Target, Immunity protein 41 from Eubacteriales (possibly one domain of it): MDRDEALYLLSFHSGRNPDIENPKWGQGFLASLRKYSRIDNENSFIEVMECLKVIKEDFNKNEVSRDLIADLYGIFYYTNLWIGKGGILENRLTEEERKKIDIRMKIYSYVLASLLDYSEEGWQEAIGEYEYYLLGYTNYD

Starting design, a 92-residue minibinder: DIEEKIKRVLRFLRRRGVTPDNFRDDLREVIEVILEIYEEDDDDIDEDELREILTEYATLFIEKLFDDPEEQAEALRILEEVLGEKFDELRR

Backbone model:
Amino acid sequence: MDRDEALYLLSFHSGRNPDIENPKWGQGFLASLRKYSRIDNENSFIEVMECLKVIKEDFNKNEVSRDLIADLYGIFYYTNLWIGKGGILENRLTEEERKKIDIRMKIYSYVLASLLDYSEEGWQEAIGEYEYYLLGYTNYD
Amino acid sequence: DIEEKIKRVLRFLRRRGVTPDNFRDDLREVIEVILEIYEEDDDDIDEDELREILTEYATLFIEKLFDDPEEQAEALRILEEVLGEKFDELRR
């Protein structure tokens, strides 16, 4: 996956890409939160995290676009808006589904915070949480 | 370009979040915005062509957003009702 592909995929994960004719439009991280979707949210989460690894260099070069920030913020913001109190998914998720999404969002936001802080030590710690998650563990249990 | 504006408005609707329960009122609002843009612009397309384009994209929106057959069928029924309502209003 190269940089342009990662940016392209993030635009669908965030729901910001307007290209409704593209097969990816109804897919991605936000789409996978909806109960009537057959998209696996964990697979979407993994793809988002791999995209963050690719675009890390944009943050190192201070070449972060408004569109990239809008995509990254939107994933976190709309996830919590939809699943939270008063959101459209408040009563459409089981407690188990909600816990899994919450864990993924904690890891995501930690990695994103480390990118924004421009901290290599922070990055290594945050990405380590993600790698630990892939092995079937979490510090958030 | 009216097609691009329709796509941008549907993107907004998607991100706001839709279920069949909220779809009717949200769709009315979206179509009103599109019709206002259409009336203000010097477009070469007529009202029948606009309705066809809007129906095509709104149908695609429903097919991609609602996987539950019952929810999809309800959303399509709402689409037909709202389109009829709004285009009848336009002719007045």

The site centred on a target loop carrying Arg16, Pro18, Ile20, Glu21 and Trp25, with Arg34, Tyr78, Trp82 and Arg92 also involved. The binder met it mainly through helices 1 and 3. All structures and binding outcomes here were computed, and none was measured in an experiment.

## Variant 1: Leu10Met

Binder Leu10, in helix 1, only grazed target Ile20. With methionine there, predicted affinity was far lower than for the starting design, and no reliable bound arrangement emerged. So small a contact does not explain this, though leucine may have supported the binder's own packing.

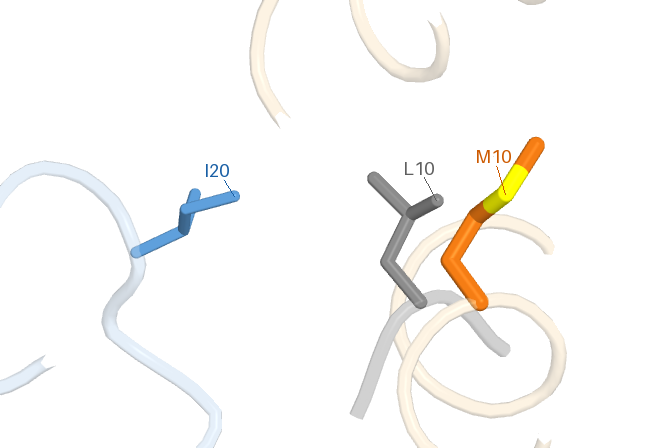
Leu10Met beside target Ile20, with the old side chain gray, the new one orange and target residues blue. Dashes in these pictures mark polar contacts in a single prediction; a bond that most other predictions lack is treated as absent in the text.

## Variant 2: Arg8Tyr

Arg8, in binder helix 1, had no lasting contact with the target. The variant came out ahead in the prediction and became the current lead. Tyrosine merely brushed target Pro18, while binder Val18 gained a backbone hydrogen bond to target Arg34 and binder Lys64 reached target Gly26. The benefit may have been indirect.

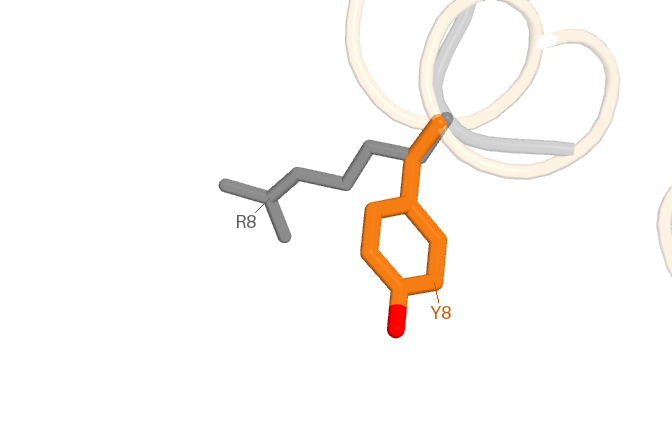
Arg8Tyr, with no target residue near enough to draw.

## Variant 3: Glu56Lys/Leu65Val

Both edits were in binder helix 3, where Glu56 had no stable partner and Leu65 made a backbone hydrogen bond to target Arg34. Predicted affinity was higher, and both were carried forward.

Lys56 formed a salt bridge with target Glu21, which lost its hydrogen bond to binder Tyr57. Val65 kept the backbone bond and nestled against target Trp25 and Arg34. Charge pairing and added packing were both plausible causes, and neither was isolated.

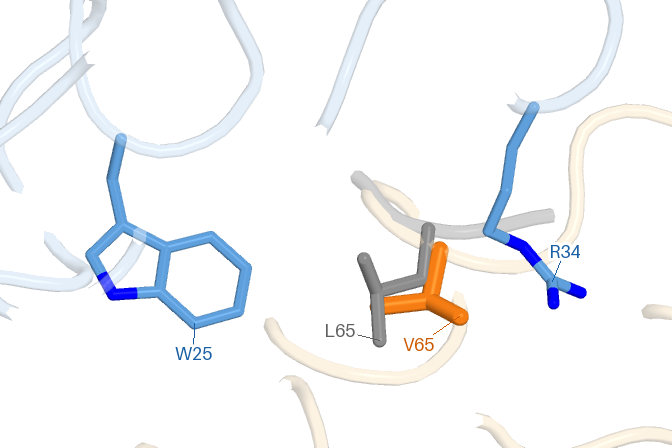
Leu65Val with target Trp25 and Arg34.

## Variant 4: Phe61Leu

Phe61, in binder helix 3, lay against target Trp25. Leucine came out far behind in the prediction. It still touched Trp25, and binder Asp67 gained a salt bridge to target Arg34, but helix 1 lost contacts with target Gly15 and Pro18. The aromatic ring probably filled this space better than the smaller leucine.

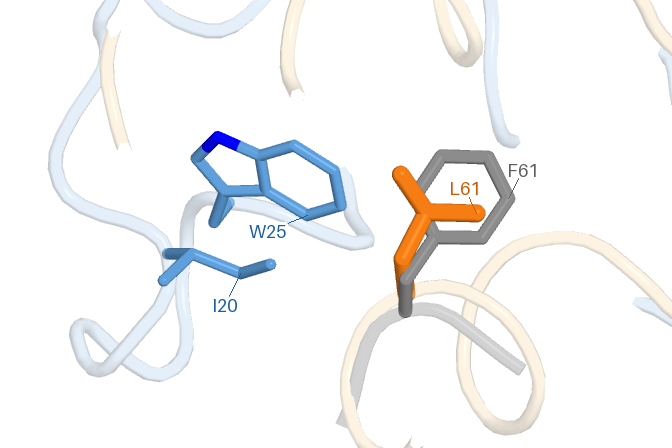
Phe61Leu with target Ile20 and Trp25.

## Variant 5: Glu71Asp

From helix 4, binder Glu71 formed a salt bridge with target Arg92. Shortening it lowered predicted affinity. Aspartate kept the charge but held no target contact, suggesting that the bridge needed glutamate's reach.

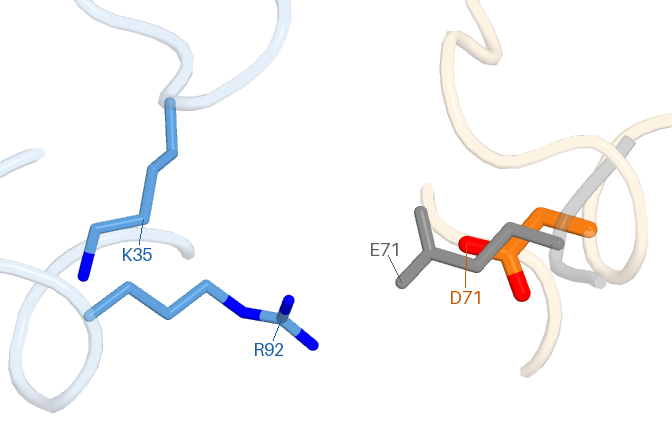
Glu71Asp with target Lys35 and Arg92.

## Variant 6: Lys64Leu

Lys64, in binder helix 3, hydrogen-bonded to the backbone of target Ile20 and Asn22 and rested on Trp25 and Gly26. Predicted affinity was essentially unchanged, so the current lead stayed. Leucine retained only the Trp25 contact, where nonpolar packing may have offset the lost bonds.

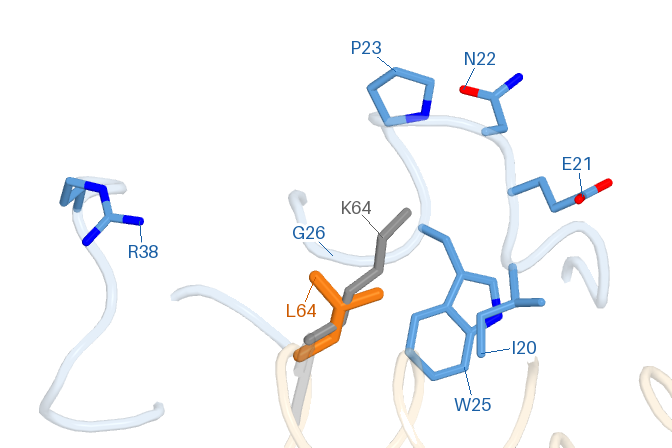
Lys64Leu with target residues including Ile20, Asn22, Trp25 and Gly26.

## Variant 7: Arg15Gln

Arg15, in binder helix 1, hydrogen-bonded to the backbone of target Ser14 and, through its own backbone, to Trp82. It also lay against target Gly15, Tyr78 and the like-charged Arg16. Glutamine came out behind in the prediction. Only the Tyr78 contact survived at this position, so arginine's length and hydrogen bonding apparently outweighed any repulsion.

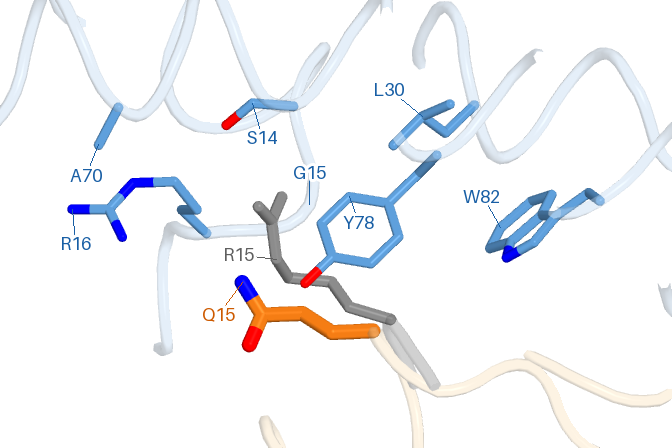
Arg15Gln with target residues including Ser14, Arg16, Tyr78 and Trp82.

## Variant 8: Arg11Leu/Glu71Met

Binder Arg11, in helix 1, leaned on target Arg16 and hydrogen-bonded to its backbone, while binder Glu71 paired with target Arg92. Predicted affinity was lower for the pair of edits. Leu11 spread across target Arg16, Asn17, Pro18 and Trp25 without the hydrogen bond, and Met71 found no partner. Binder Arg15 also lost its bond to target Ser14. The added packing seemingly could not replace these polar links.

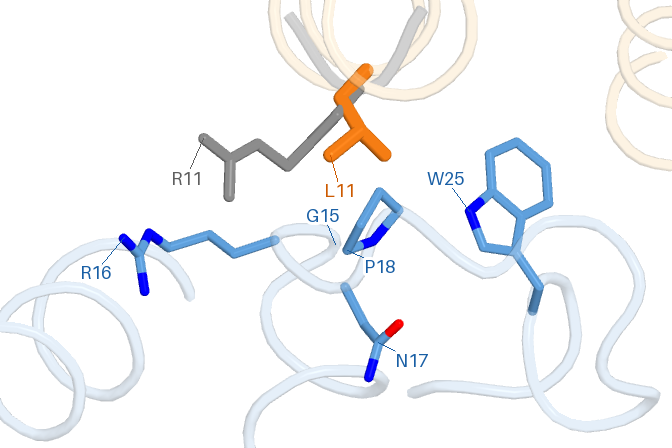
Arg11Leu with target Gly15, Arg16, Asn17, Pro18 and Trp25.

## Variant 9: Arg15Glu/Phe66Asp/Asp67Glu

Binder Arg15 held its network around target Ser14 and Trp82. In the loop after helix 3, binder Phe66 skimmed target Arg34 and binder Asp67 touched target Lys35. This variant fell far behind in the prediction, with no dependable placement on the target. Losing Arg15 was a likely contributor, given the glutamine result, but replacing phenylalanine with a charge could also have unsettled the binder.

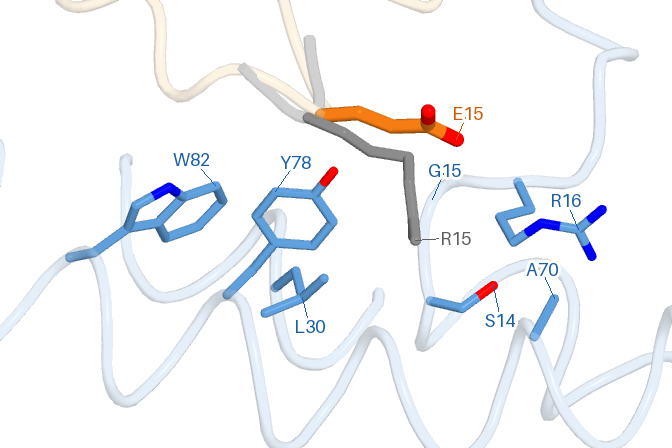
Arg15Glu with target residues including Ser14, Arg16, Tyr78 and Trp82.

## Variant 10: Lys7Gln

Lys7, in binder helix 1, rested on target Pro18. Glutamine gave higher predicted affinity and joined the current lead. It kept that contact, reached target Ile20 and hydrogen-bonded to its backbone, while binder Tyr57 regained its bond to target Glu21. A neutral amide probably suited this mix of nonpolar side chains and exposed backbone.

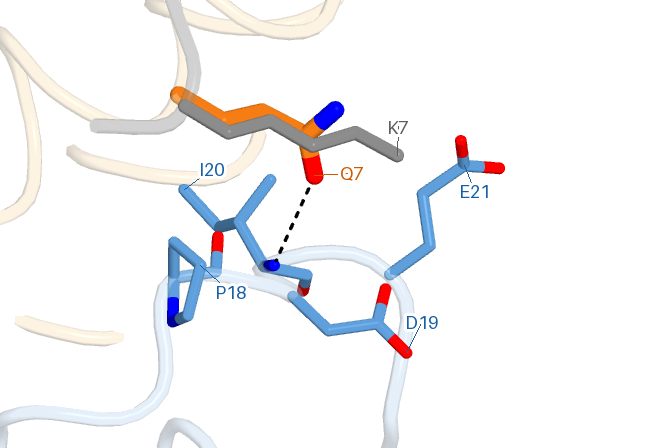
Lys7Gln with target Pro18, Asp19, Ile20 and Glu21.

## Variant 11: Lys64His

Binder Lys64 still bonded to the backbone of target Ile20 and Asn22 and touched Trp25 and Gly26. Histidine came out behind the current lead in the prediction, keeping all of these except the Asn22 bond. Leucine had lost both bonds at no evident cost, so this loss alone was a poor explanation. The rigid, polar ring may have fitted less well.

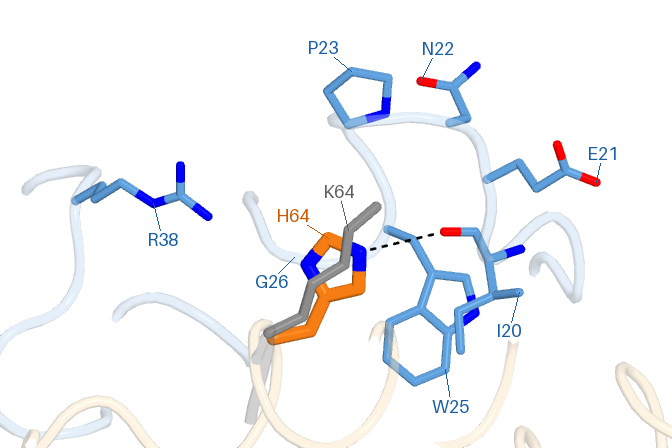
Lys64His with target residues including Ile20, Asn22, Trp25 and Gly26.

## Variant 12: Leu60Phe

Leu60, in binder helix 3, sat against target Ile20. Predicted affinity was much lower with phenylalanine, although it touched both Ile20 and Glu21 on the target. The contacts did not account for the drop, but the ring may have been too bulky.

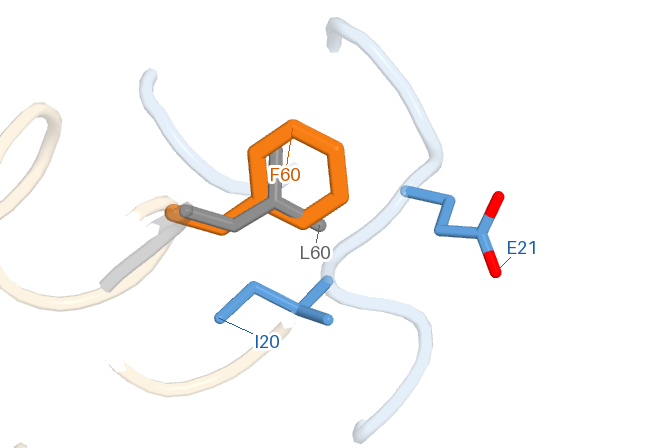
Leu60Phe with target Ile20 and Glu21.

## Variant 13: Glu3Lys/Phe12Asp/Arg92Gln

Glu3 and Phe12 in binder helix 1, and the binder's terminal Arg92, made no persistent target contact. Together the edits came out ahead in the prediction, and all were kept. The new residues made no such contact either, and binder Arg14 lost a hydrogen bond to the backbone of target Trp25, so the interface left the gain unexplained.

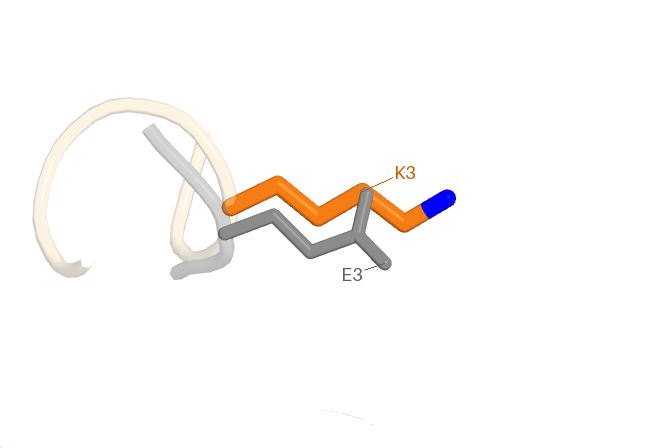
Glu3Lys, with no target residue within drawing range.

## Variant 14: Asp46Thr

Asp46 lay in a binder loop with no regular target partner. Threonine came out level in the prediction and was not kept. It likewise made no steady contact, though binder Val18 picked up a backbone hydrogen bond to target Arg34.

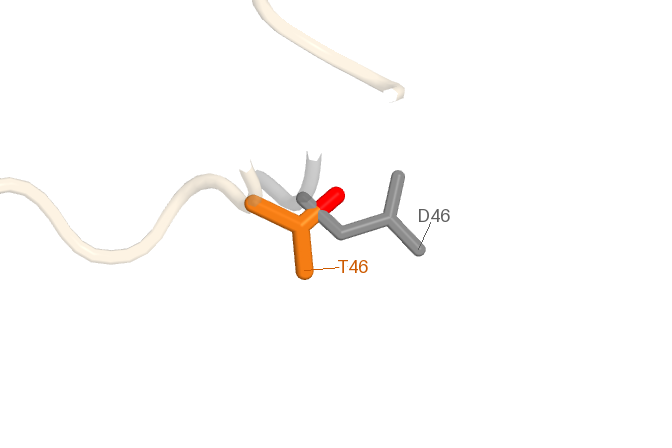
Asp46Thr, with no target residue close enough to show.

## Variant 15: Tyr8Glu/Arg11His/Phe61Lys

Binder Tyr8 and Arg11 both covered target Pro18, Arg11 also bonded to the target Arg16 backbone, and binder Phe61 met target Trp25. Predicted affinity was far lower, and the complex could not be modelled with confidence. Putting a charge in place of Phe61 was a reasonable suspect, since even leucine had fared badly, but the other edits could have contributed.

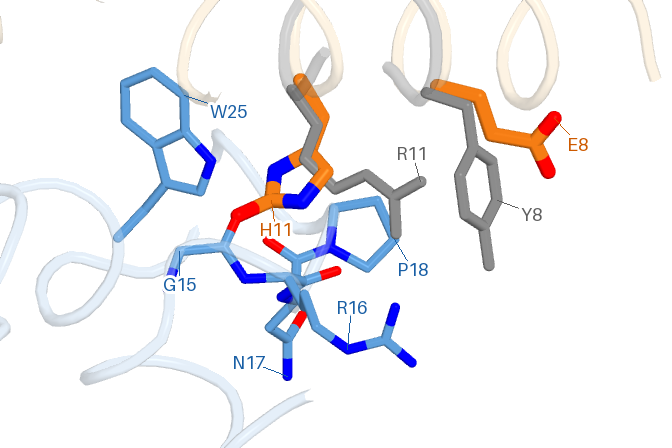
Arg11His and Tyr8Glu with target residues including Arg16, Pro18 and Trp25.

## Variant 16: Asp44Glu/Asp88Ala

Neither binder Asp44, in a loop, nor Asp88, in helix 4, engaged the target consistently. Predicted affinity stayed about the same, and the edits were dropped. Their replacements also stayed off the interface, which probably explained the tolerance.

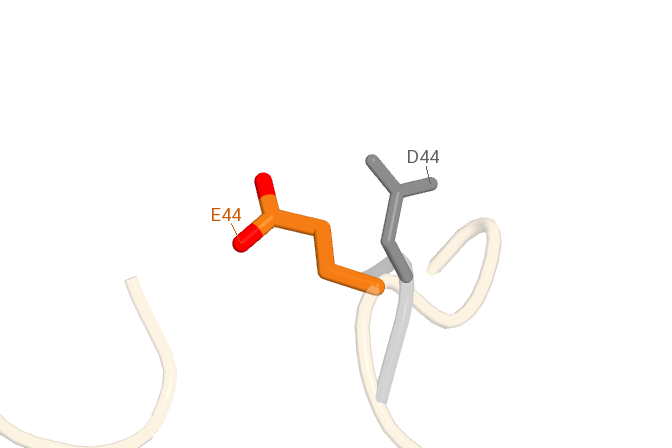
Asp44Glu, with no target residue near enough to appear.

## Variant 17: Tyr8Asn/Arg14Lys

In helix 1, binder Tyr8 lay on target Pro18 and binder Arg14 on target Trp25. The variant roughly matched the current lead in the prediction and did not replace it. Asn8 scarcely reached Pro18, while Lys14 preserved the Trp25 contact. This suggested that position 8 did not require a ring, and that lysine's long chain could stand in for arginine's.

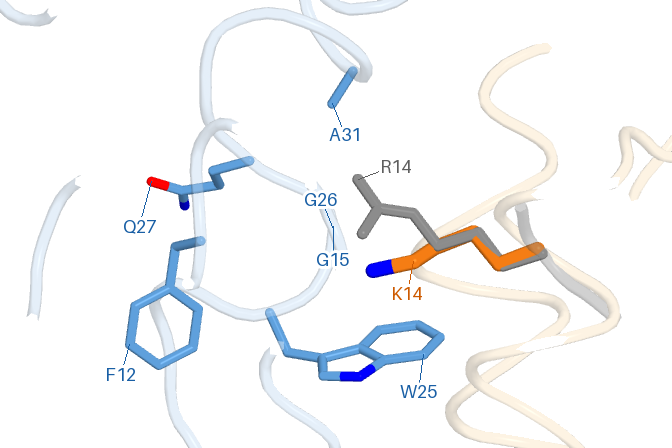
Arg14Lys with target residues including Gly15, Trp25 and Ala31.

## Variant 18: Arg11Gln/Val65Thr/Asp67Asn

Binder Arg11 engaged target Arg16 and Pro18, binder Val65 met target Trp25, and binder Asp67 touched target Tyr36 and Ser37. The combination came out far behind in the prediction.

Gln11 kept the packing and the bond to the Arg16 backbone. Asn67 bonded to the Tyr36 backbone but left Ser37, and Thr65 only brushed target Trp25, Arg34 and Tyr36. Weaker nonpolar packing at position 65 was one possible cause, never tested alone.

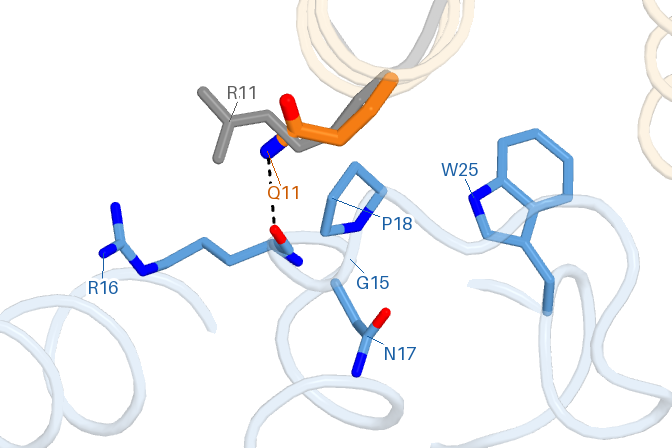
Arg11Gln with target residues including Arg16, Pro18 and Trp25.

## Variant 19: Tyr8Asp/Arg14Trp/Leu60Lys

Binder Tyr8 touched target Pro18, binder Arg14 touched target Trp25, and binder Leu60 covered target Ile20 and Glu21. These edits sharply lowered predicted affinity. Trp14 spread over target Gly15, Trp25, Leu30, Ala31 and Trp82, but Asp8 hardly met Pro18 and Lys60 kept only Ile20. A charge against Ile20, or crowding by the tryptophan, may have outweighed the broader contact.

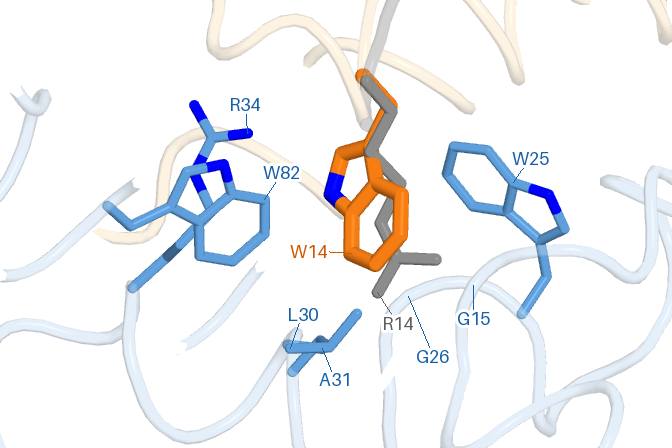
Arg14Trp with target residues including Gly15, Trp25, Leu30, Ala31 and Trp82.

## The resulting design

Variant 13 was the best overall, carrying Glu3Lys/Lys7Gln/Arg8Tyr/Phe12Asp/Glu56Lys/Leu65Val/Arg92Gln. It came out far ahead of the starting design in the prediction, with a confidently modelled interface.

Final sequence: DIKEKIQYVLRDLRRRGVTPDNFRDDLREVIEVILEIYEEDDDDIDEDELREILTKYATLFIEKVFDDPEEQAEALRILEEVLGEKFDELRQ

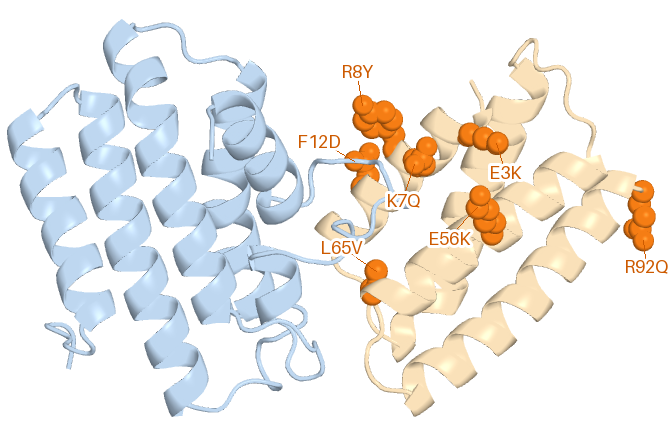
The whole final complex, with the target pale blue, the binder pale orange and side chains that differ from the start as orange spheres.

The predictions favored closely fitted nonpolar side chains over target Ile20 and Trp25: leucine at binder position 60, phenylalanine at 61 and, less certainly, valine at 65. Binder Leu10 was also worth preserving despite its slight contact.

Around that patch, they favored polar side chains that reached the target backbone: binder Gln7 to Ile20, Arg15 to Ser14 and probably Arg11 to Arg16. Position 64 accepted lysine or leucine, and position 14 arginine or lysine. Tyrosine was preferred to arginine at position 8, though its ring appeared dispensable. Binder Glu71 supplied the charge and length for target Arg92, and binder Lys56 and Tyr57 partnered target Glu21, although their separate contributions were not established.

The predictions argued against enlarging Leu60, shrinking Phe61, shortening Glu71, replacing Arg15, or placing methionine at 10 or histidine at 64. Combinations that put charged or polar residues at 60, 61 or 65 also fared badly, and touching more of the target was no guarantee of higher predicted affinity.